The target is a NUDIX hydrolase from Micrococcales.

Target sequence: MSPSMVIAAGGIVVRVRAHGPELVLIHRPKYDDWSLPKGKVDPGEGIADAALREVEEETALRCELGDYVGTIVYTDETDSPKRTHYWLMSVVGERDFVPNREIDGRRWVSIDDATALLRRAEDRSLLDVITPAVALP

Starting binder sequence: MNLKELLKKLKSGNLTPREVGEGQAILNDFVLDVQEGGAPDAPEVIKNAKTMMKVFAKYNKSGKMSKFELKTVKKMLESLIEFLEQ

Co-folded model of the target and the binder:
């Protein structure tokens, strides 16, 4: 058995505007970067449930689960493998966004701007795969 | 939820859209485990898992799974469970 795998889940929260689709990124002040909302799956928690919970915690957006996008796999500097599952999501409710030390910004961005802002190539590849699905009914 | 629980819910006809999404994640984890675990001689099992993920994606869009699709997914899921138990 391989007990070192970290399972996380998150969302690509999308809305459609006149100029095209937008998605949500969150800002992490520790790294001064913009990233997709995600977090670790809690013990006993469903992966999809974790995705929705983490998105709401990090963005203040209550979402409905859409299409499954895929899984991003990488190994951190401690050789611990990590997997993050992503779904497309749509907003069904919103609370006031309250910055904290871990996450101090939330921004709706175009897909092109998200590609420019996302630091990890693996995260950017998710946007390439889903762009036709979001643009087409 | 694990593959056995997914099969149980599929047989009962009690699979919600949230559970469909969960099933896709579990199946993708299964594919990654088989690929990483050095069992490269199980390509049919990986193909079946990916096929099931596509059926679930179609179901998520349409809200319907044909009787043939349901029968096929049940058989494929049983095969995956047997693979894990060997």
């Amino acid at each position: 058995m391989s007990p070192s795998m970290v399972i996380a889940a998150g969302g690509i929260v999308v809305r459609v505007r006149a100029h095209g689709p937008e998605l949500v990124l969150i800002h992490r002040p520790k790294y001064d970067d913009w990233s997709l909302p995600k977090g670790k799956v809690d013990p006993g928690e469903g992966i999809a449930d974790a995705a929705l919970r983490e998105v709401e915690e990090e963005t203040a957006l209550r979402c409905e689960l859409g299409d499954y996008v895929g899984t991003i796999v990488y190994t951190d500097e401690t050789d611990s493998p990590k997997r993050t599952h992503y779904w497309l999501m749509s907003v069904v409710g919103e609370r006031d966004f309250v910055p904290n030390r871990e996450i101090d910004g939330r921004r709706w961005v175009s897909i092109d701007d998200a590609t420019a802002l996302l630091r990890r190539a693996e995260d950017r590849s998710l946007l390439d795969v889903i762009t036709p699905a979001v643009a087409l009914p | 939820m694990n593959l056995k629980e997914l099969l149980k819910k599929l047989k009962s006809g009690n699979l919600t859209p949230r559970e469909v999404g969960e099933g896709q994640a579990i199946l993708n984890d299964f594919v990654l485990d088989v690929q990483e675990g050095g069992a490269p001689d199980a390509p049919e099992v990986i193909k079946n898992a990916k096929t099931m993920m596509k059926v679930f994606a179609k179901y998520n869009k349409s809200g319907k799974m044909s009787k043939f699709e349901l029968k096929t997914v049940k058989k494929m899921l049983e095969s995956l469970i047997e693979f894990l138990e060997q």

Everything said here about binding comes from computed structures and outcomes, not from measurements.

What happens when the starting binder takes N28->F and K61->S?

Predicted affinity falls sharply. On the binder's second helix, N28 hydrogen bonds to target Y68 and T71, whereas phenylalanine only rests against T71. On the third helix, serine gives up the salt bridge from K61 to target D67. Binder L32 and M53 also lose contact with target V73 and Y68, respectively. Either substitution could be responsible.

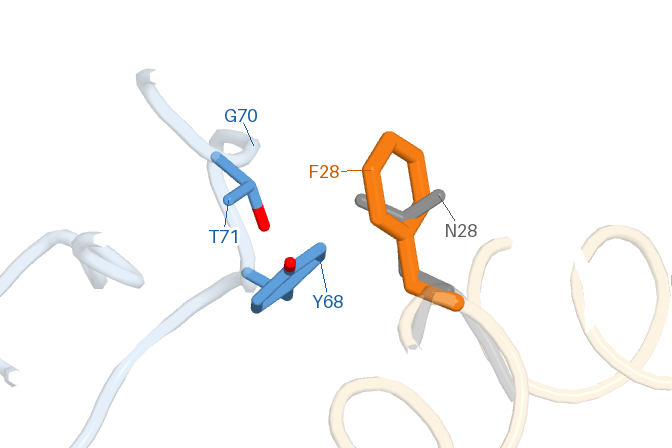
N28->F beside target Y68, G70 and T71, with the old side chain gray, the new one orange and target residues blue. Only one of the repeated predictions is pictured each time, with dashes for its possible hydrogen bonds; only those that persist from model to model count as bonds in the text.

How does the binder fare with R18->K and A25->W?

The modelled interaction gets much weaker, and no reliable pose emerges. In the parent, the best design so far, R18 lies against target A48 and L52 and pairs with D49, while A25 nestles against target I47, H85 and W87. Lysine keeps the charge, but tryptophan may be too large for alanine's place.

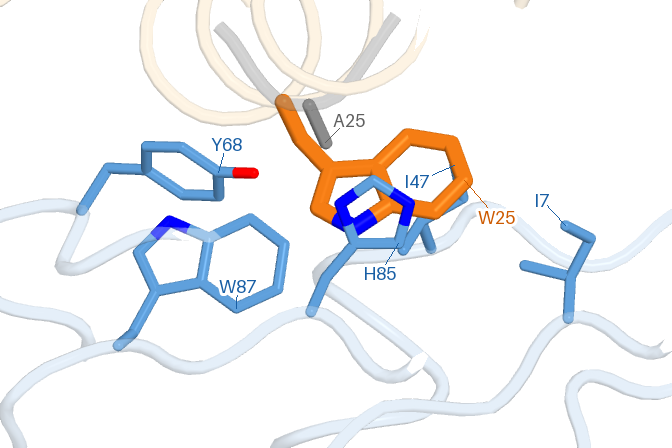
A25->W laid onto the parent's pose, with target I7, I47, Y68, H85 and W87.

What does D33->E do?

It lowers predicted affinity. Glutamate keeps the salt bridge to target R83 and adds packing against it, but binder D29 loses its backbone hydrogen bond to that arginine. The extra methylene may disturb how R83 sits among the binder's acids.

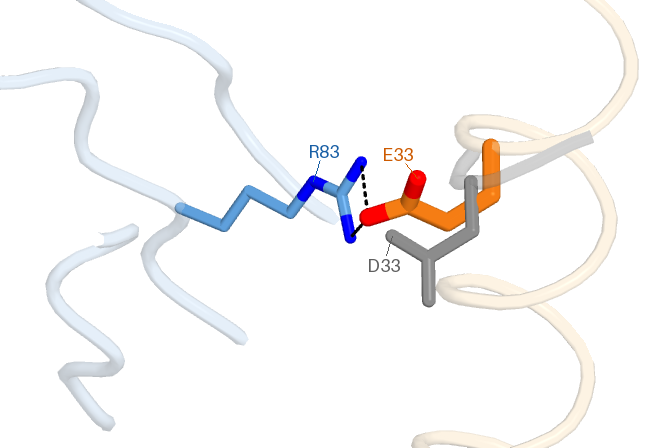
D33->E beside target R83.

What comes of pairing A25->I with N28->Y?

There is a large drop in predicted affinity. Isoleucine keeps alanine's contacts and adds target Y68, while tyrosine lies against target Y68 and G70 without asparagine's hydrogen bonds. The pose shifts: binder Q24 gains hydrogen bonds to target G66 and W87, but binder E22 stops packing against target G46 and I47. The added bulk probably displaces the helix.

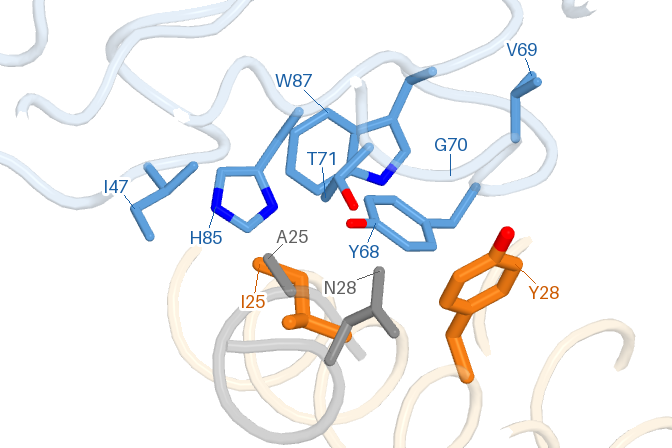
A25->I and N28->Y among target I47, Y68, G70, T71, H85 and W87.

And if N28->Y comes with D33->Q?

The modelled interaction weakens greatly, leaving no trustworthy pose. Neutral glutamine cannot replace the salt bridge from D33 to target R83, and an aromatic ring again replaces the small asparagine beside target Y68 and T71. Both could contribute.

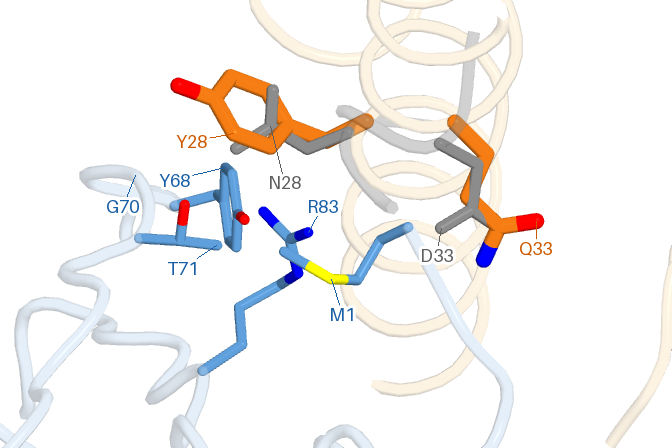
N28->Y and D33->Q with target Y68, G70, T71 and R83.

What is the effect of E22->H alone?

Predicted affinity falls steeply, and the binder cannot be placed with confidence. The parent's E22 lies against target G46 and I47 and hydrogen bonds to the backbone of I47 and A48, at the start of a helix. Backbone NH groups in such places suit a carboxylate, which histidine presumably imitates poorly.

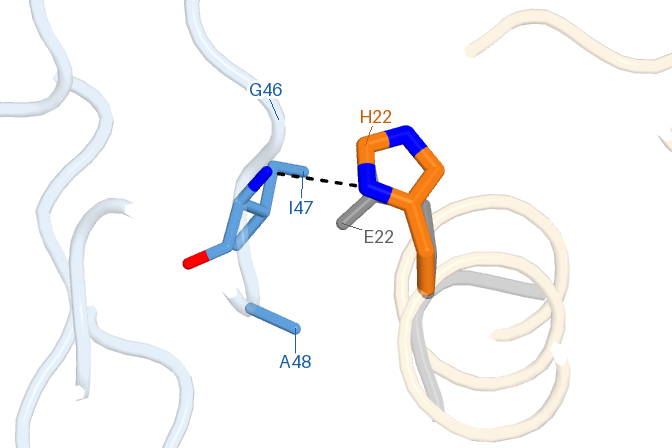
E22->H beside target G46, I47 and A48.

Where do R18->Y and E22->A lead?

They lead to a much weaker modelled interaction. Tyrosine trades the salt bridge with target D49 for a hydrogen bond and contacts L65 instead of A48 and L52. Alanine only grazes target A48 and cannot make glutamate's backbone hydrogen bonds. That loss is a plausible cause, though the tyrosine may share the blame.

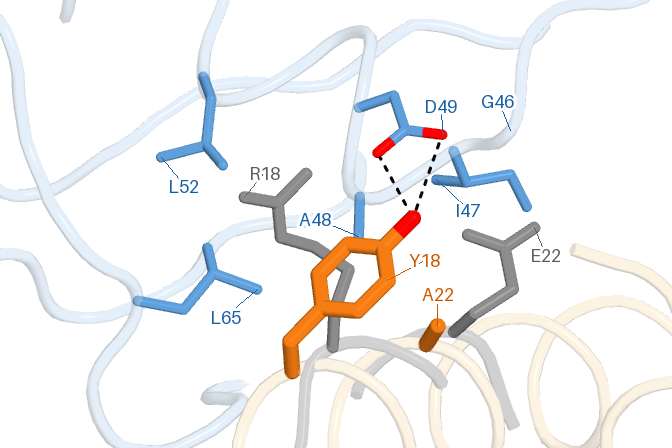
R18->Y and E22->A with target G46, I47, A48, D49, L52 and L65.

How do Q24->N and E36->I turn out?

Predicted affinity is far lower. Asparagine still rests on target Y68, as glutamine does, but isoleucine hardly reaches target R83, with which E36 forms a salt bridge. The missing charge pair is the more visible change, although shortening residue 24 may also matter.

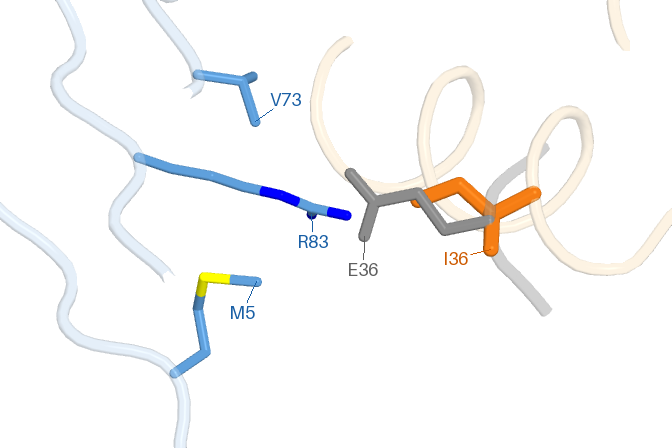
E36->I near target M5, V73 and R83.

What about M52->I, in the binder's third helix?

Predicted affinity rises, and this design becomes the parent. Neither methionine nor isoleucine keeps steady contact with the target, so the contacts do not explain the gain. The stiffer, branched side chain might help the binder's own helices pack.

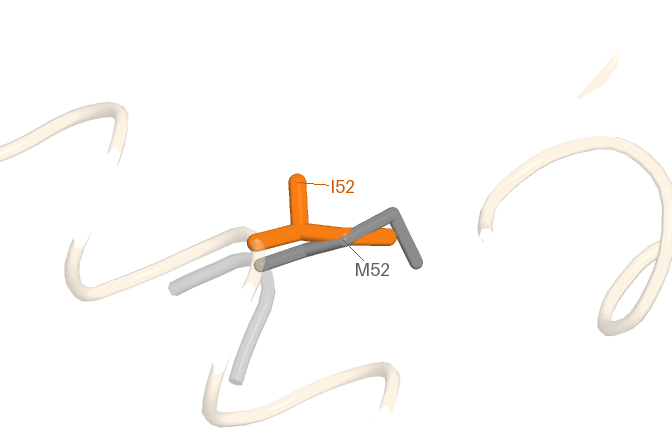
M52->I, with no target residue close enough to be drawn.

What follows from E22->D with N28->M?

The modelled interaction is about as strong as before, and the parent stays. Aspartate loses packing against target I47 but keeps both backbone hydrogen bonds, to I47 and A48. Methionine merely brushes target Y68, T71 and H85. This suggests that the hydrogen bonds of N28 are dispensable, and that the earlier aromatics there may have been a problem of shape.

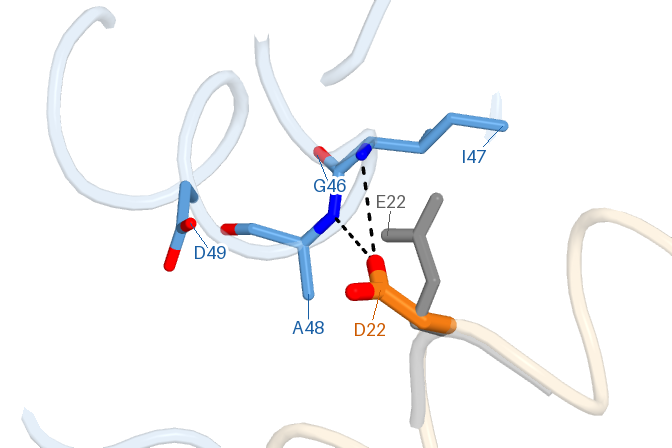
E22->D beside target G46, I47, A48 and D49.

How does the parent respond to G21->L and D29->S?

Its modelled interaction gets weaker. Leucine packs against target L65 and W87, which glycine scarcely reaches, and binder R18 moves from target L52 to L65. Serine, however, gives up the salt bridge from D29 to target R83 and the hydrogen bond to H85. Those polar losses may outweigh the added hydrophobic contact.

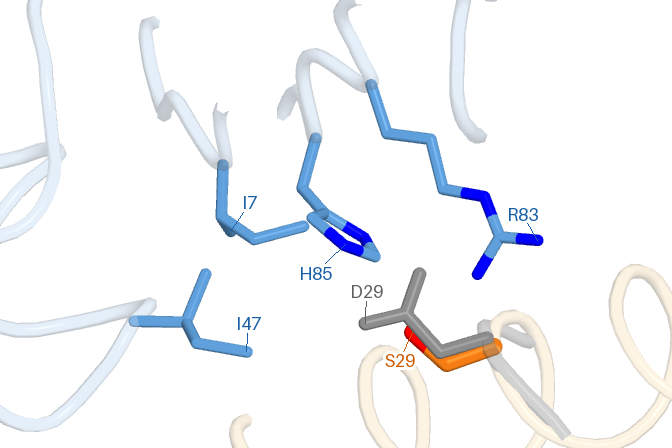
D29->S with target I7, I47, R83 and H85.

What does Q24->I change?

Predicted affinity goes down. Isoleucine still touches target Y68, but binder M53 loses its contact with that ring, and binder L32 loses target V73. A side chain branched close to the backbone may seat the helix differently.

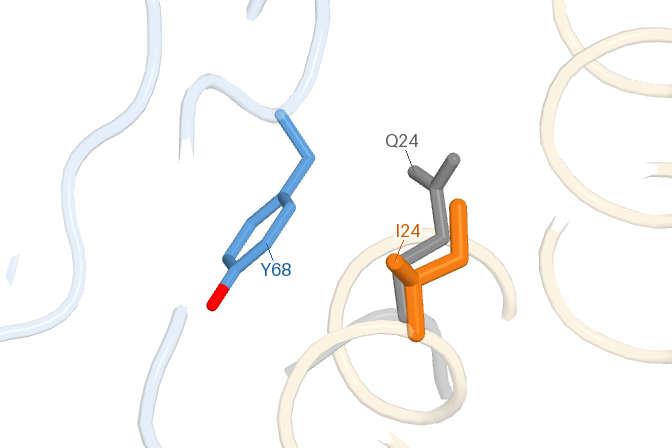
Q24->I beside target Y68.

What results when G21->A joins E22->D?

Predicted affinity stays roughly level, so neither is carried forward. Alanine adds contact with target W87, while binder R18 loses target L52. Aspartate again holds the backbone of target I47 and A48, supporting the idea that the carboxylate matters more than the length of its side chain.

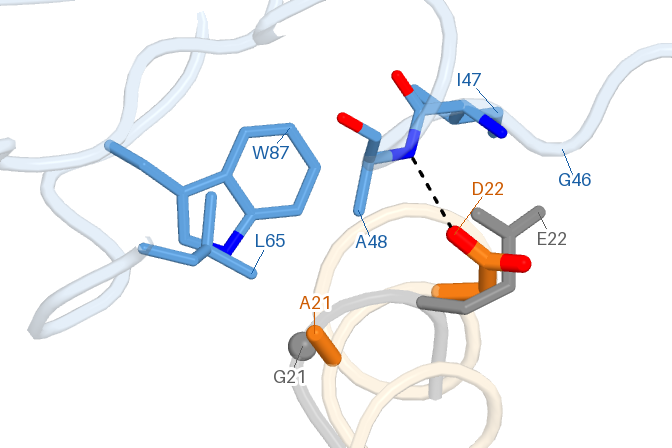
G21->A and E22->D with target G46, I47, A48, L65 and W87.

How about E22->F together with N28->Q?

The modelled interaction becomes far weaker, with no dependable pose. Phenylalanine has no way to hydrogen bond to the backbone of target I47 and A48. Given the histidine result, that could suffice, and it leaves the effect of glutamine near target Y68 and T71 unknown.

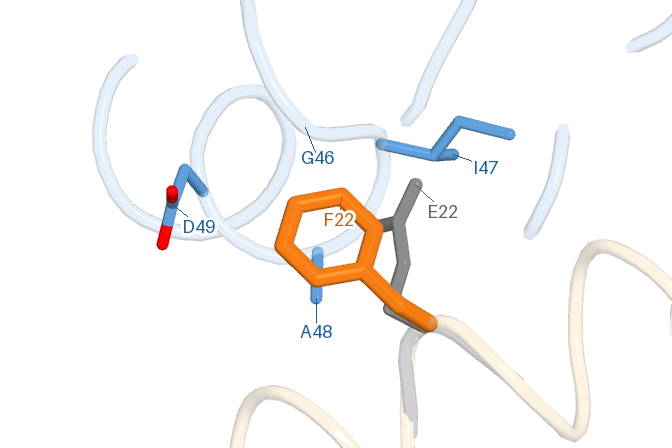
E22->F laid onto the parent's pose, with target G46, I47, A48 and D49.

What do E22->W and A25->S do together?

Predicted affinity plunges, and the binder's placement is uncertain. Tryptophan removes the carboxylate that meets the target's backbone, while serine puts a hydroxyl where alanine's methyl sits against target I47, H85 and W87. Losing the acid fits the earlier pattern, but the serine's share cannot be separated.

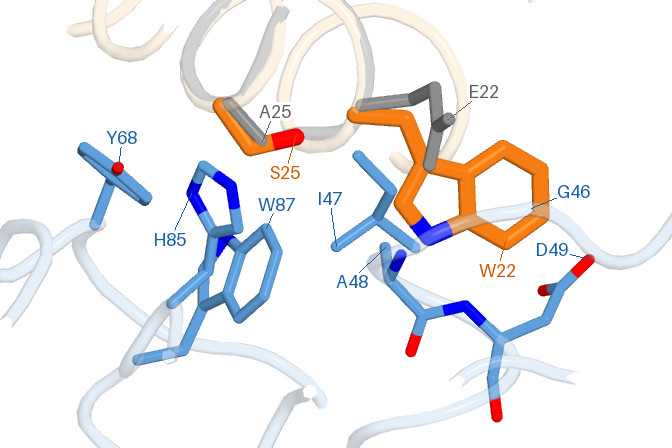
E22->W and A25->S laid onto the parent's pose, with target G46, I47, A48, H85 and W87.

What happens with R18->M and N28->M?

The modelled interaction gets stronger, making this the new parent. M18 gives up the salt bridge but lies across target A48, D49, L52 and L65, a largely hydrophobic patch that should suit a flexible nonpolar chain. M28 exchanges asparagine's contacts with target Y68 and T71 for packing against H85. Its earlier appearance in an unchanged design hints that M18 supplies the gain, but neither substitution is tested alone.

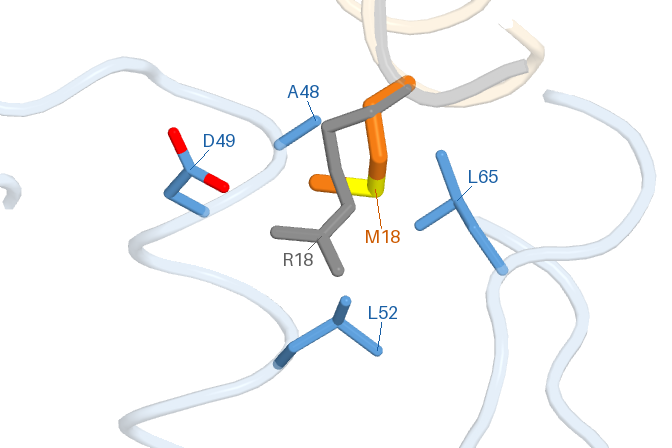
R18->M with target A48, D49, L52 and L65.

How does Q24->Y compare with this parent?

Its predicted affinity is lower. Tyrosine packs against target Y68, but binder M53 loses that contact, as it does with isoleucine at 24, and binder L32 loses target T71. Simply touching Y68 seems insufficient, and glutamine may leave better room for M53.

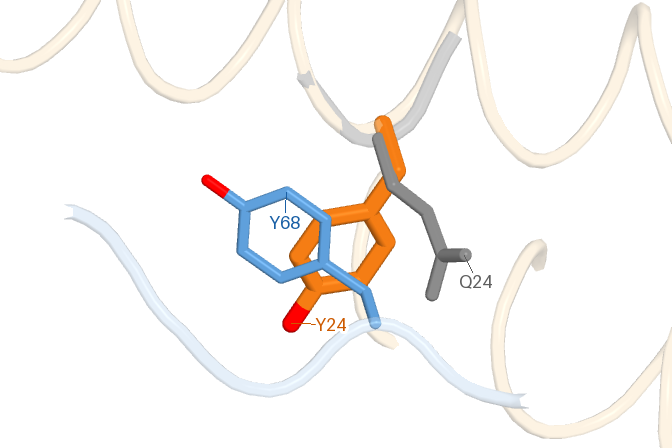
Q24->Y beside target Y68.

What does F83->Y do in the binder's fourth helix?

Predicted affinity is essentially unchanged, and the parent is kept. Neither ring makes lasting contact with the target, so the added hydroxyl presumably has little bearing on the interface.

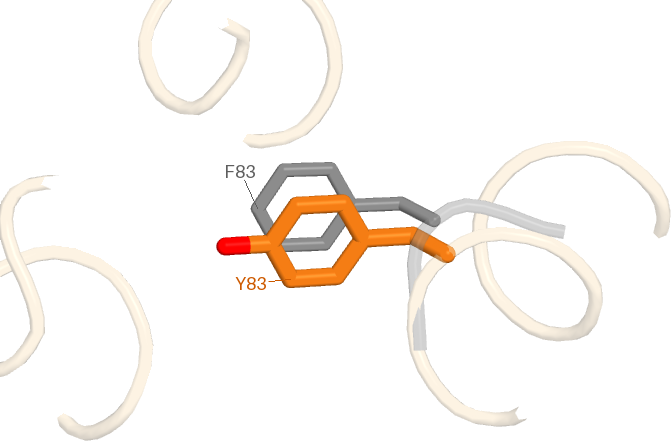
F83->Y, with no target residue near enough to be drawn.

Which design is the best overall?

It carries R18->M, N28->M and M52->I, with a confidently modelled interface and higher predicted affinity than the starting binder.

Final binder sequence: MNLKELLKKLKSGNLTPMEVGEGQAILMDFVLDVQEGGAPDAPEVIKNAKTIMKVFAKYNKSGKMSKFELKTVKKMLESLIEFLEQ

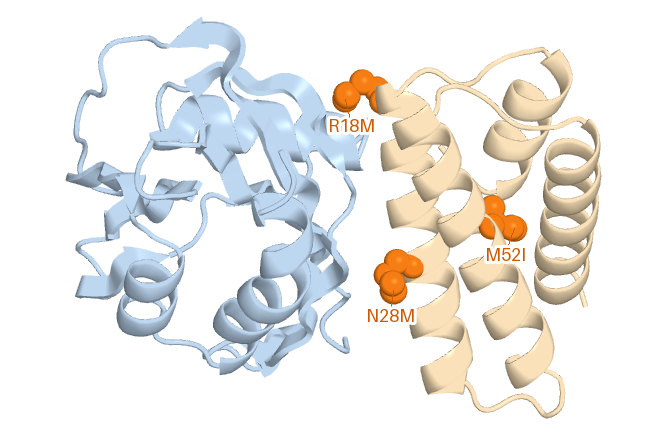
The final complex, with the target pale blue, the binder pale orange and side chains that differ from the start as orange spheres.

So what does this target want from a binder?

The predictions favor an interface carried by the binder's second helix, with acids at two sites. Position 22 needs glutamate or aspartate to meet the backbone of target I47 and A48, and every design without one has far lower predicted affinity. Binder D29, D33 and E36 gather around target R83 and are best left alone, since even lengthening D33 is unfavorable.

Elsewhere on that helix, the predictions favor methionine at 18 over target A48, L52 and L65, alanine at 25 against target I47, H85 and W87, and methionine or asparagine at 28. Binder Q24 and M53 rest on target Y68, L32 lies against target T71, V73 and R83, and K61 pairs with target D67. Away from the interface, isoleucine is preferred at binder position 52.

The changes to avoid are removing those acids, replacing Q24, and adding bulk at 25 or aromatic rings at 28, though the evidence at 25 and 28 comes only from paired substitutions.